An exposed phenylalanine on a helix anchors this site on the ribonuclease P protein component from the Terrabacteria group. The binder is a nanobody (VHH), numbered sequentially along its chain rather than by an antibody scheme. All structures and binding effects here are computed rather than measured, and they may be mistaken.

Target: MNRKYSLKKNRDIEKLIQAKHSVGNKYYAIYYQSGDLKIAVSPSRKIKSAVARNYEKRVAKEILRPLLPNLSGITMLLIIKNTVQELSFIEKKDQIEFLIKKIIKEKK

Starting nanobody: EVKLVESGGGLVQPGGSLRLSCAASGSTGIMRAMGWYRQTPGKQRDLVADIISDGSAYYGDSVKGRFTISRDNTKNTVYLQMNSLKPEDTAVYYCYGVEGSGSTYWGQGTQVTVSS

In silico complex, binder last:
Amino acid sequence: MNRKYSLKKNRDIEKLIQAKHSVGNKYYAIYYQSGDLKIAVSPSRKIKSAVARNYEKRVAKEILRPLLPNLSGITMLLIIKNTVQELSFIEKKDQIEFLIKKIIKEKK
Amino acid sequence: EVKLVESGGGLVQPGGSLRLSCAASGSTGIMRAMGWYRQTPGKQRDLVADIISDGSAYYGDSVKGRFTISRDNTKNTVYLQMNSLKPEDTAVYYCYGVEGSGSTYWGQGTQVTVSS
């Protein structure tokens, strides 16, 4: 994912969580608000291995990358829950896209 | 347009082996993910396995240890080696691929039948 879309500052991430706009399921949660297109991806600490956490973060970013044209005007934090280790790539894609579709529908 | 073509299905006795292949053509690059679903008549599709471009693979619980998925990125081809086949593995096996754009494509399916 292009680094210009990365949400980096802890203060900005905390504001997202406090804004309380969220969608989620068993596998992922997304906190979001109106703003510049910025994305943070945060794997749960329940994913014990650093290798596994980095893998899930990379997969989530790869799934989000082709969706970026549809996310203009949205700042978001995607939380990866440890249950994603039960899923294949296509299942992760379906779960993330379902949540993104809900966010886009709400903003219309 | 991406086209997926499966091969390698057939009839085999319990305990036997089959190797499925699926080639993607018409893609502008390496498929981000390729994999297999299977469907028994009257049931929803079961995820069998998929593999992403870096070789990382996922297996459904019912096939772990018996099936191996692999891919050849230079040919945009995925393979499924199926060992220790059981009657429960009888299904139509559908290849799928996810292009870099996020678009998902499906093959026509190949029948695998495990029976005495």
């Amino acid at each position: 994912m292009n680094r210009k879309y990365s949400l980096k500052k802890n203060r900005d991430i905390e504001k997202l969580i406090q804004a309380k706009h969220s969608v989620g399921n068993k596998y992922y949660a997304i906190y979001y608000q109106s703003g510049d297109l910025k994305i943070a991806v945060s794997p749960s600490r329940k994913i014990k291995s650093a290798v596994a956490r980095n893998y899930e973060k990379r997969v989530a970013k790869e799934i989000l990358r082709p969706l970026l044209p549809n996310l203009s005007g949205i700042t978001m934090l995607l939380i990866i829950k440890n249950t994603v280790q039960e899923l294949s790539f296509i299942e992760k894609k379906d779960q993330i896209e379902f949540l993104i579709k809900k966010i886009i529908k709400e903003k219309k | 347009e991406v086209k997926l073509v499966e091969s390698g299905g057939g009839l085999v006795q319990p305990g036997g082996s089959l190797r499925l292949s699926c080639a993607a053509s018409g893609s502008t690059g390496i498929m981000r993910a390729m994999g297999w679903y299977r469907q028994t008549p009257g049931k929803q599709r079961d995820l069998v396995a998929d593999i992403i471009s870096d070789g990382s693979a996922y297996y459904g619980d019912s096939v772990k240890g018996r099936f191996t998925i692999s891919r050849d990125n230079t040919k945009n081809t995925v393979y499924l080696q199926m060992n220790s086949l059981k009657p429960e593995d009888t299904a139509v096996y559908y290849c799928y691929g996810v292009e870099g754009s996020g678009s998902t494509y499906w093959g026509q399916g190949t029948q695998v039948t495990v029976s005495s």

That phenylalanine, target F89, initially meets binder R32, A33, D50, I52 and V98. Around it the target offers Y55, S88 and I90, along with the charged R58, E62, R65 and K93. Each candidate mutates the parent sequence, meaning the best nanobody so far.

## Candidate 1

Y58T/G102R replaces a CDR2 tyrosine lying against target E86, L87 and S88, and a CDR3 glycine whose backbone hydrogen-bonds to target K93. Predicted binding is reduced, and no reliable pose emerges. Lost aromatic packing or a positive charge near K93 could be responsible.

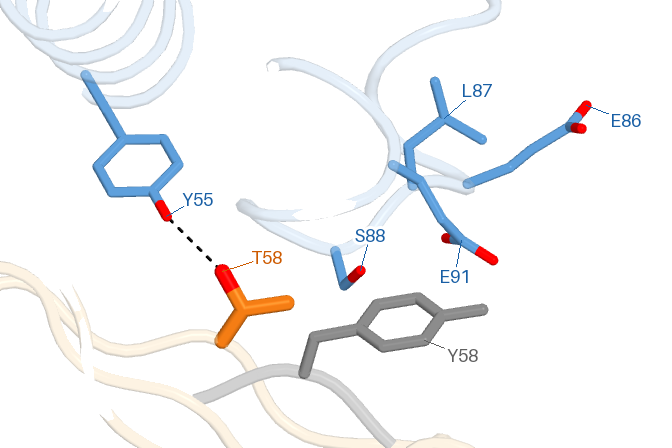
Y58T near target E86, L87 and S88, with the old side chain gray, the new one orange and target residues blue. Throughout, dashed lines are the polar contacts of just the one model drawn; the description keeps to bonds found in a majority of the models.

## Candidate 2

R32G/Y58D changes the same tyrosine and a CDR1 arginine that pairs with target E62 and touches F89. The combination is expected to reduce affinity greatly. The new contacts are uncertain, though an aspartate beside target E86 may be repelled.

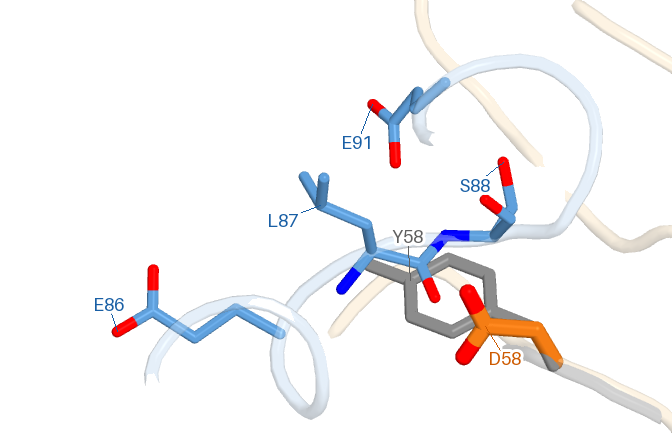
Y58D laid onto the parent's pose, near target E86, L87 and S88.

## Candidate 3

D54S/S56K/V98I involves CDR2's salt bridge to target R58 (D54), its contact with target Y55 (S56), and CDR3's packing against target F89 and K93 (V98). Predicted binding is reduced. The complex is poorly defined, but serine cannot keep the salt bridge, which is one plausible cost.

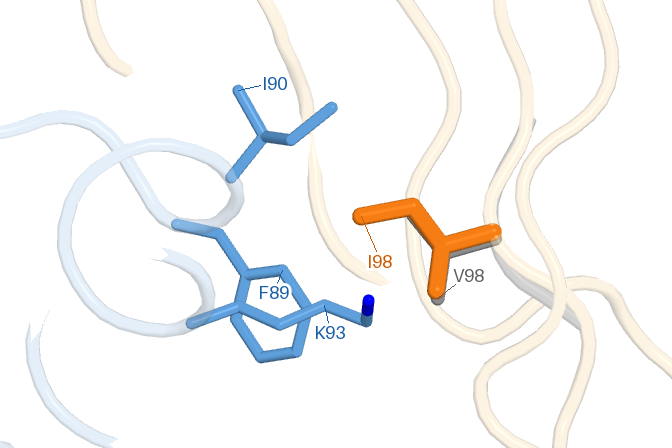
V98I overlaid on the parent's pose, beside target F89, I90 and K93.

## Candidate 4

D50H/S56M/Y58H alters CDR2, where D50 hydrogen-bonds to target S88 and the backbone of F89 and I90. The other two positions touch target Y55 and the E86 to S88 stretch. Predicted binding is sharply reduced, with no dependable pose. Histidine probably substitutes poorly for a carboxylate facing backbone NH groups, although its effect is not isolated.

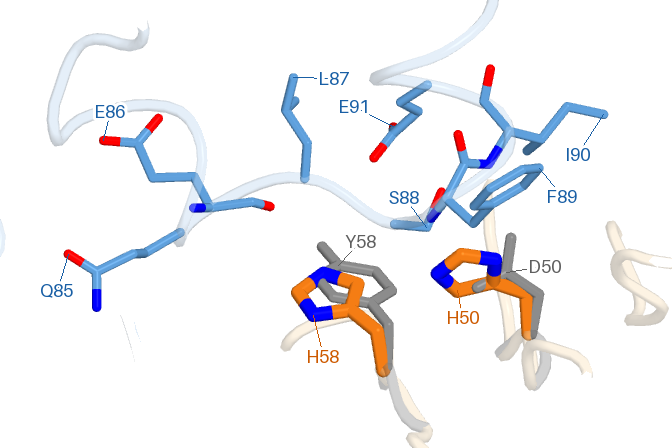
D50H and Y58H on the parent's pose, along target Q85 to E91.

## Candidate 5

D50R/S101Y changes that backbone-binding aspartate and a CDR3 serine that grazes target P66. A large reduction in affinity is expected. The nanobody cannot be placed with confidence, perhaps because arginine donates hydrogen bonds where the target backbone needs an acceptor.

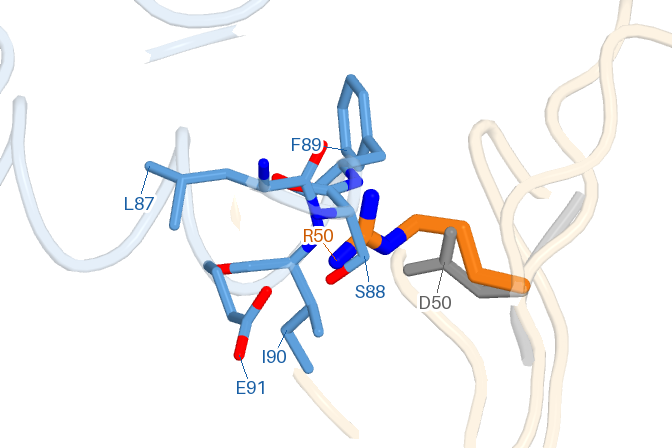
D50R superimposed on the parent's pose, near target S88, F89 and I90.

## Candidate 6

In I52L/S56M/G100D, the CDR2 isoleucine rests against target Y55 and F89, the serine against Y55, and the CDR3 glycine only brushes target P66. Predicted binding is reduced. Leucine's different branching may fit the aromatic rings less well, but there are no trustworthy contacts to confirm this.

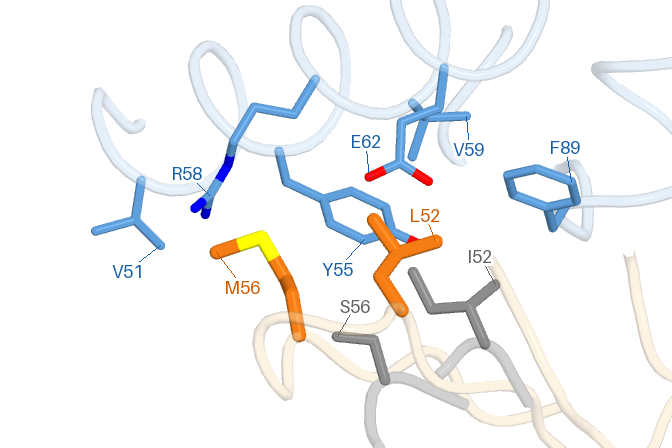
I52L and S56M beside target Y55, R58, V59 and F89.

## Candidate 7

G102H alone adds a side chain to the glycine whose backbone bonds to target K93. This is expected to reduce affinity, and the pose becomes uncertain. In this parent sequence, the loop may rely on glycine's flexibility to reach the lysine.

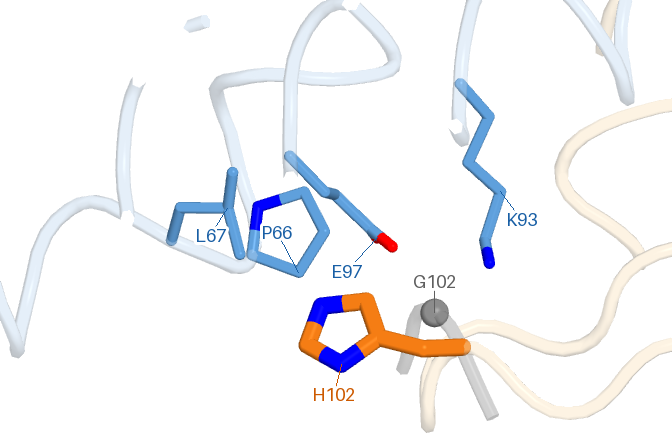
G102H near target P66, L67, K93 and E97.

## Candidate 8

S101E/T104D puts acids at two marginal CDR3 contacts, the first with target P66 and the second with target I90 and K93. Predicted binding is reduced. No clear pose results, and such light original contacts do not explain the loss.

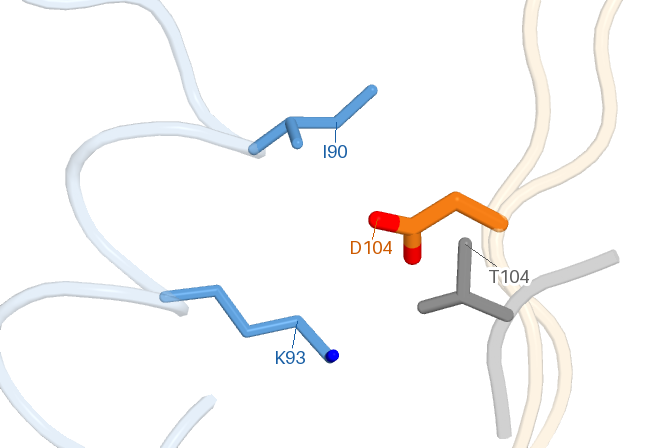
T104D beside target I90 and K93.

## Candidate 9

I52D/D54N replaces the isoleucine on target Y55 and F89 and the aspartate paired with target R58. Predicted binding is greatly reduced, so the starting nanobody remains the parent sequence. The geometry is unresolved, but charging a hydrophobic contact while neutralizing a salt bridge is likely to be costly.

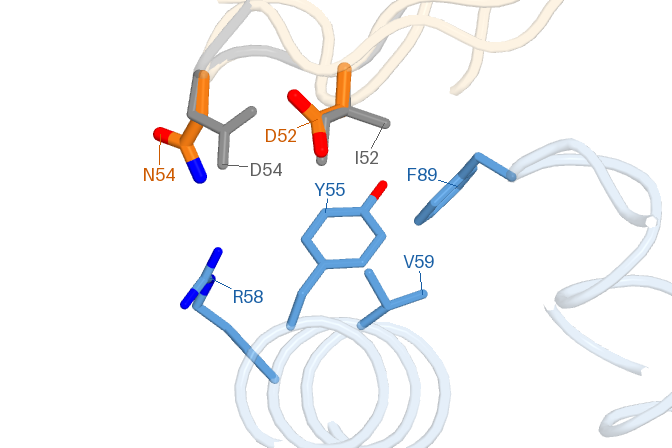
I52D and D54N placed on the parent's pose, near target Y55, R58 and F89.

## Candidate 10

M31F/V98D changes a CDR1 methionine with no persistent target contact and the valine against target F89 and K93. Predicted binding is improved, and both mutations are carried forward.

Binder D98 still touches F89 and adds a salt bridge to K93, while binder F31 makes no stable contact. Binder R32 loses its salt bridge with target E62 and now lies near the like-charged K93. The new ion pair may help, but so might an indirect effect of F31 on loop shape.

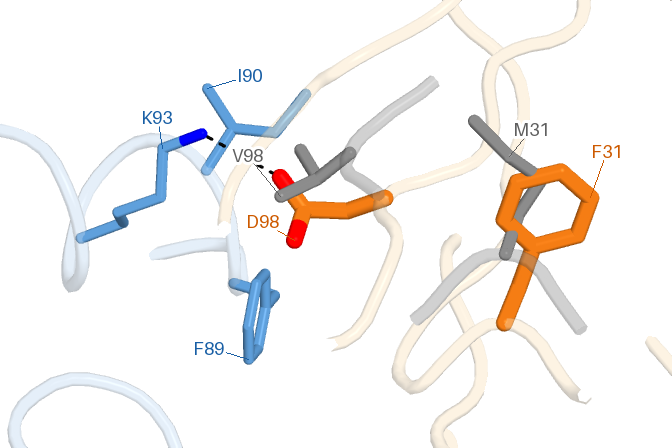
V98D and M31F, with target F89, I90 and K93.

## Candidate 11

D50E lengthens the acid that touches target S88 and bonds to the F89 backbone. It is expected to reduce affinity severely. No convincing pose is found; with these neighbouring residues, the extra methylene may push the carboxylate out of position.

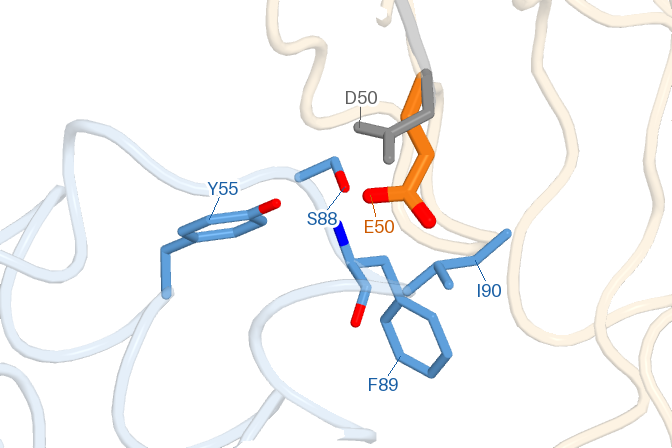
D50E laid onto the parent's pose, near target Y55, S88, F89 and I90.

## Candidate 12

R32G/S53R/G102H spans all three CDRs. Binder R32 bonds to the target E62 backbone, touches F89 and sits near K93; binder S53 has no lasting contact, and G102 bonds to target K93. The set is expected to enhance affinity and becomes the parent sequence.

Binder R53 now forms a salt bridge with E62 and lies against target R65 despite their like charges. Binder G32 and H102 make only glancing contact, and the G100 backbone takes over the bond to K93. Relocating the arginine plausibly restores pairing with E62 while easing repulsion from K93. G102H, unfavorable alone earlier, may simply be tolerated here.

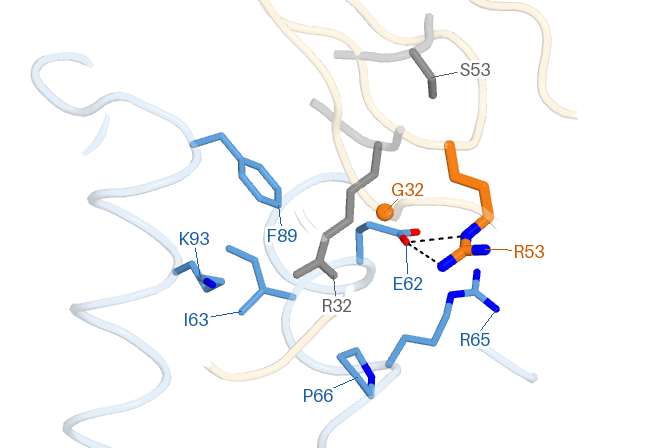
R32G and S53R among target E62, R65, F89 and K93.

## Candidate 13

G32S/R53E/D98I changes the glycine skimming target E62, the arginine paired with E62 and the aspartate paired with target K93. Predicted binding is strongly reduced, leaving no credible pose. Neither salt bridge can survive, and a glutamate facing E62 probably adds repulsion.

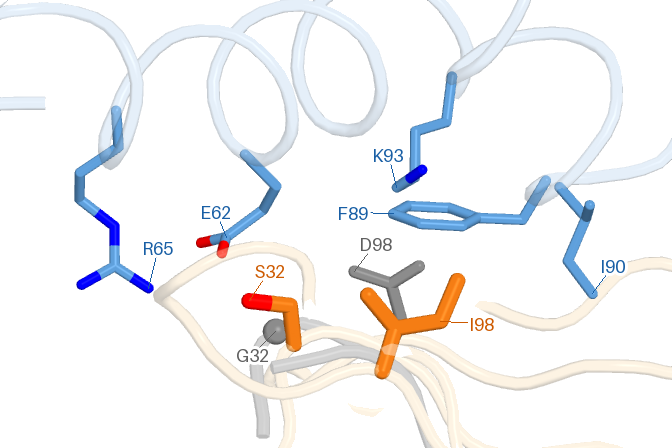
D98I and G32S near target E62, F89 and K93.

## Candidate 14

Y58G removes the CDR2 tyrosine ring, which in this parent sequence leans on target Y55. Predicted binding is improved, and the mutation is kept.

The glycine backbone hydrogen-bonds to Y55, and binder D50 gains packing against target F89, although binder S56 loses a hydrogen bond to target R58. Removing bulk may let CDR2 settle closer. Earlier replacements here came with other mutations in a different parent, so they never established a need for tyrosine.

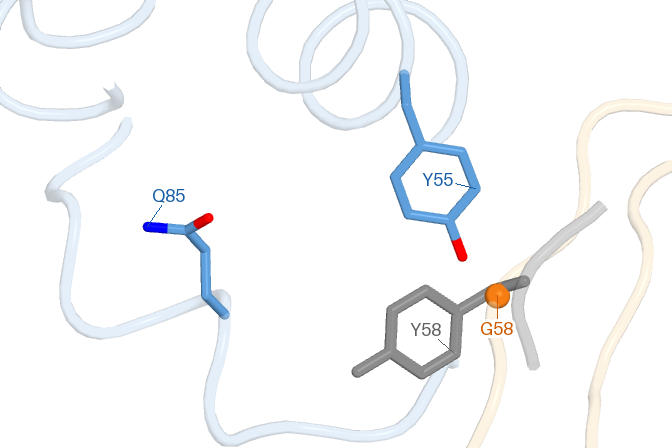
Y58G beside target Y55 and Q85.

## Candidate 15

R53K keeps the positive charge on the residue that pairs with target E62 and rests against R65. A large reduction in predicted binding follows. Lysine loses the salt bridge and packing but stays close to R65's charge, and binder Y37 loses contact with target I90. Arginine's longer reach and flat guanidinium group appear to matter beyond charge alone.

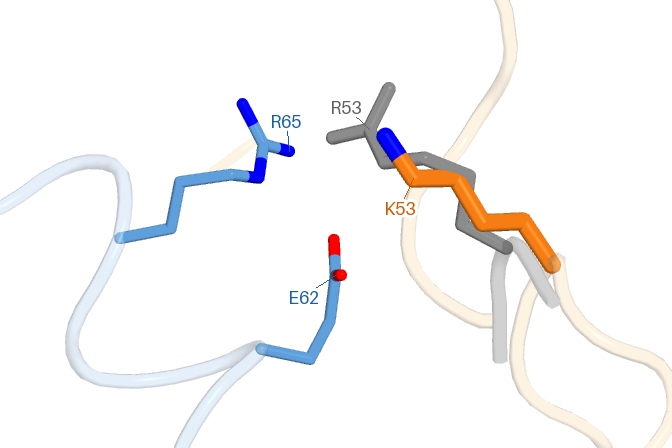
R53K beside target E62 and R65.

## Candidate 16

D50E is tried again, with the aspartate now hydrogen-bonded to target Y55 and the F89 backbone and packed against F89. The mutation is expected to enhance affinity and joins the parent sequence.

Glutamate keeps both F89 interactions and touches target S88, giving up the bond to Y55. The contrast with candidate 11 suggests that the intervening mutations, perhaps nearby Y58G, make room for the longer side chain.

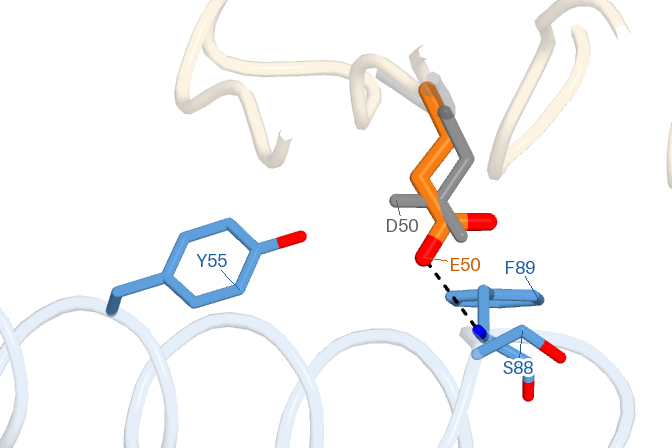
D50E near target Y55, S88 and F89.

## Candidate 17

D98V restores valine where aspartate touches target F89 and forms a salt bridge with K93. Predicted binding is essentially unchanged, and the parent sequence keeps D98. Valine packs against both residues, while binder S101 gains contact with target P66 and a backbone hydrogen bond to K93. These may offset the missing salt bridge, which looks dispensable in this setting.

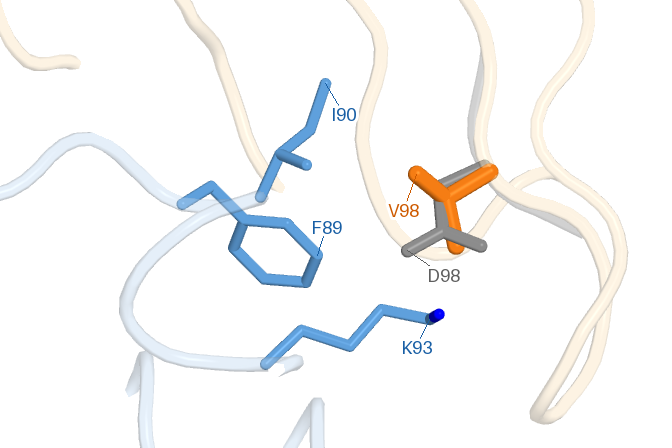
D98V beside target F89, I90 and K93.

## Candidate 18

E99D/T104V alters a CDR3 glutamate without consistent target contact and a threonine at the fringe of target I90 and K93. Predicted binding is greatly reduced, and neither mutation is kept. Binder D99 remains unengaged and V104 just reaches I90, so the contacts do not explain a loss this large.

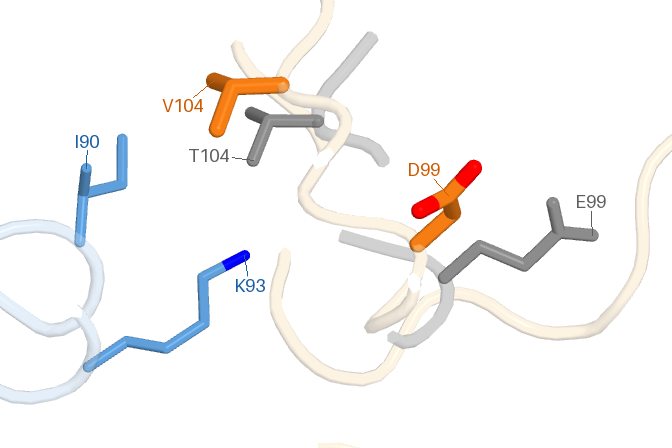
T104V and E99D, with target I90 and K93.

## What the target favors

The best design is candidate 16, which carries M31F/R32G/D50E/S53R/Y58G/V98D/G102H. Its predicted binding is greatly improved over the start, and its interface is modelled with confidence.

Final nanobody: EVKLVESGGGLVQPGGSLRLSCAASGSTGIFGAMGWYRQTPGKQRDLVAEIIRDGSAGYGDSVKGRFTISRDNTKNTVYLQMNSLKPEDTAVYYCYGDEGSHSTYWGQGTQVTVSS

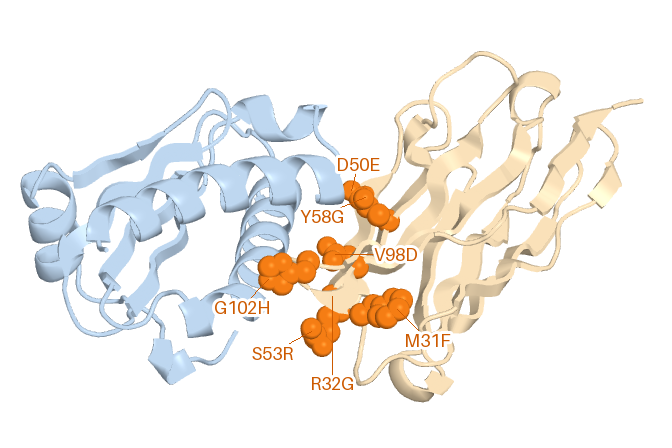
The final complex, with the target pale blue, the binder pale orange and side chains that differ from the start as orange spheres.

The predictions favor close packing around target F89 and I90. Binder A33 and I52 cover F89, while Y37, Y96 and W106 meet I90, and L47 lies against target S88. Binder position 50 favors an acid that can accept a hydrogen bond from the F89 backbone: aspartate in the earlier setting, glutamate in the later one with glycine at 58.

Among the charged contacts, the models favor arginine at binder 53 for target E62 and retain aspartate at 54 for target R58, although 54 is never varied alone. Binder 98 accepts aspartate or valine against target F89 and K93, with the CDR3 backbone also engaging that lysine.

The predictions argue against lysine at binder 53 and, on the evidence of combined mutations, against an acid at 52 or 53 and histidine or arginine at 50. Even a conservative mutation is best judged afresh once its neighbours change.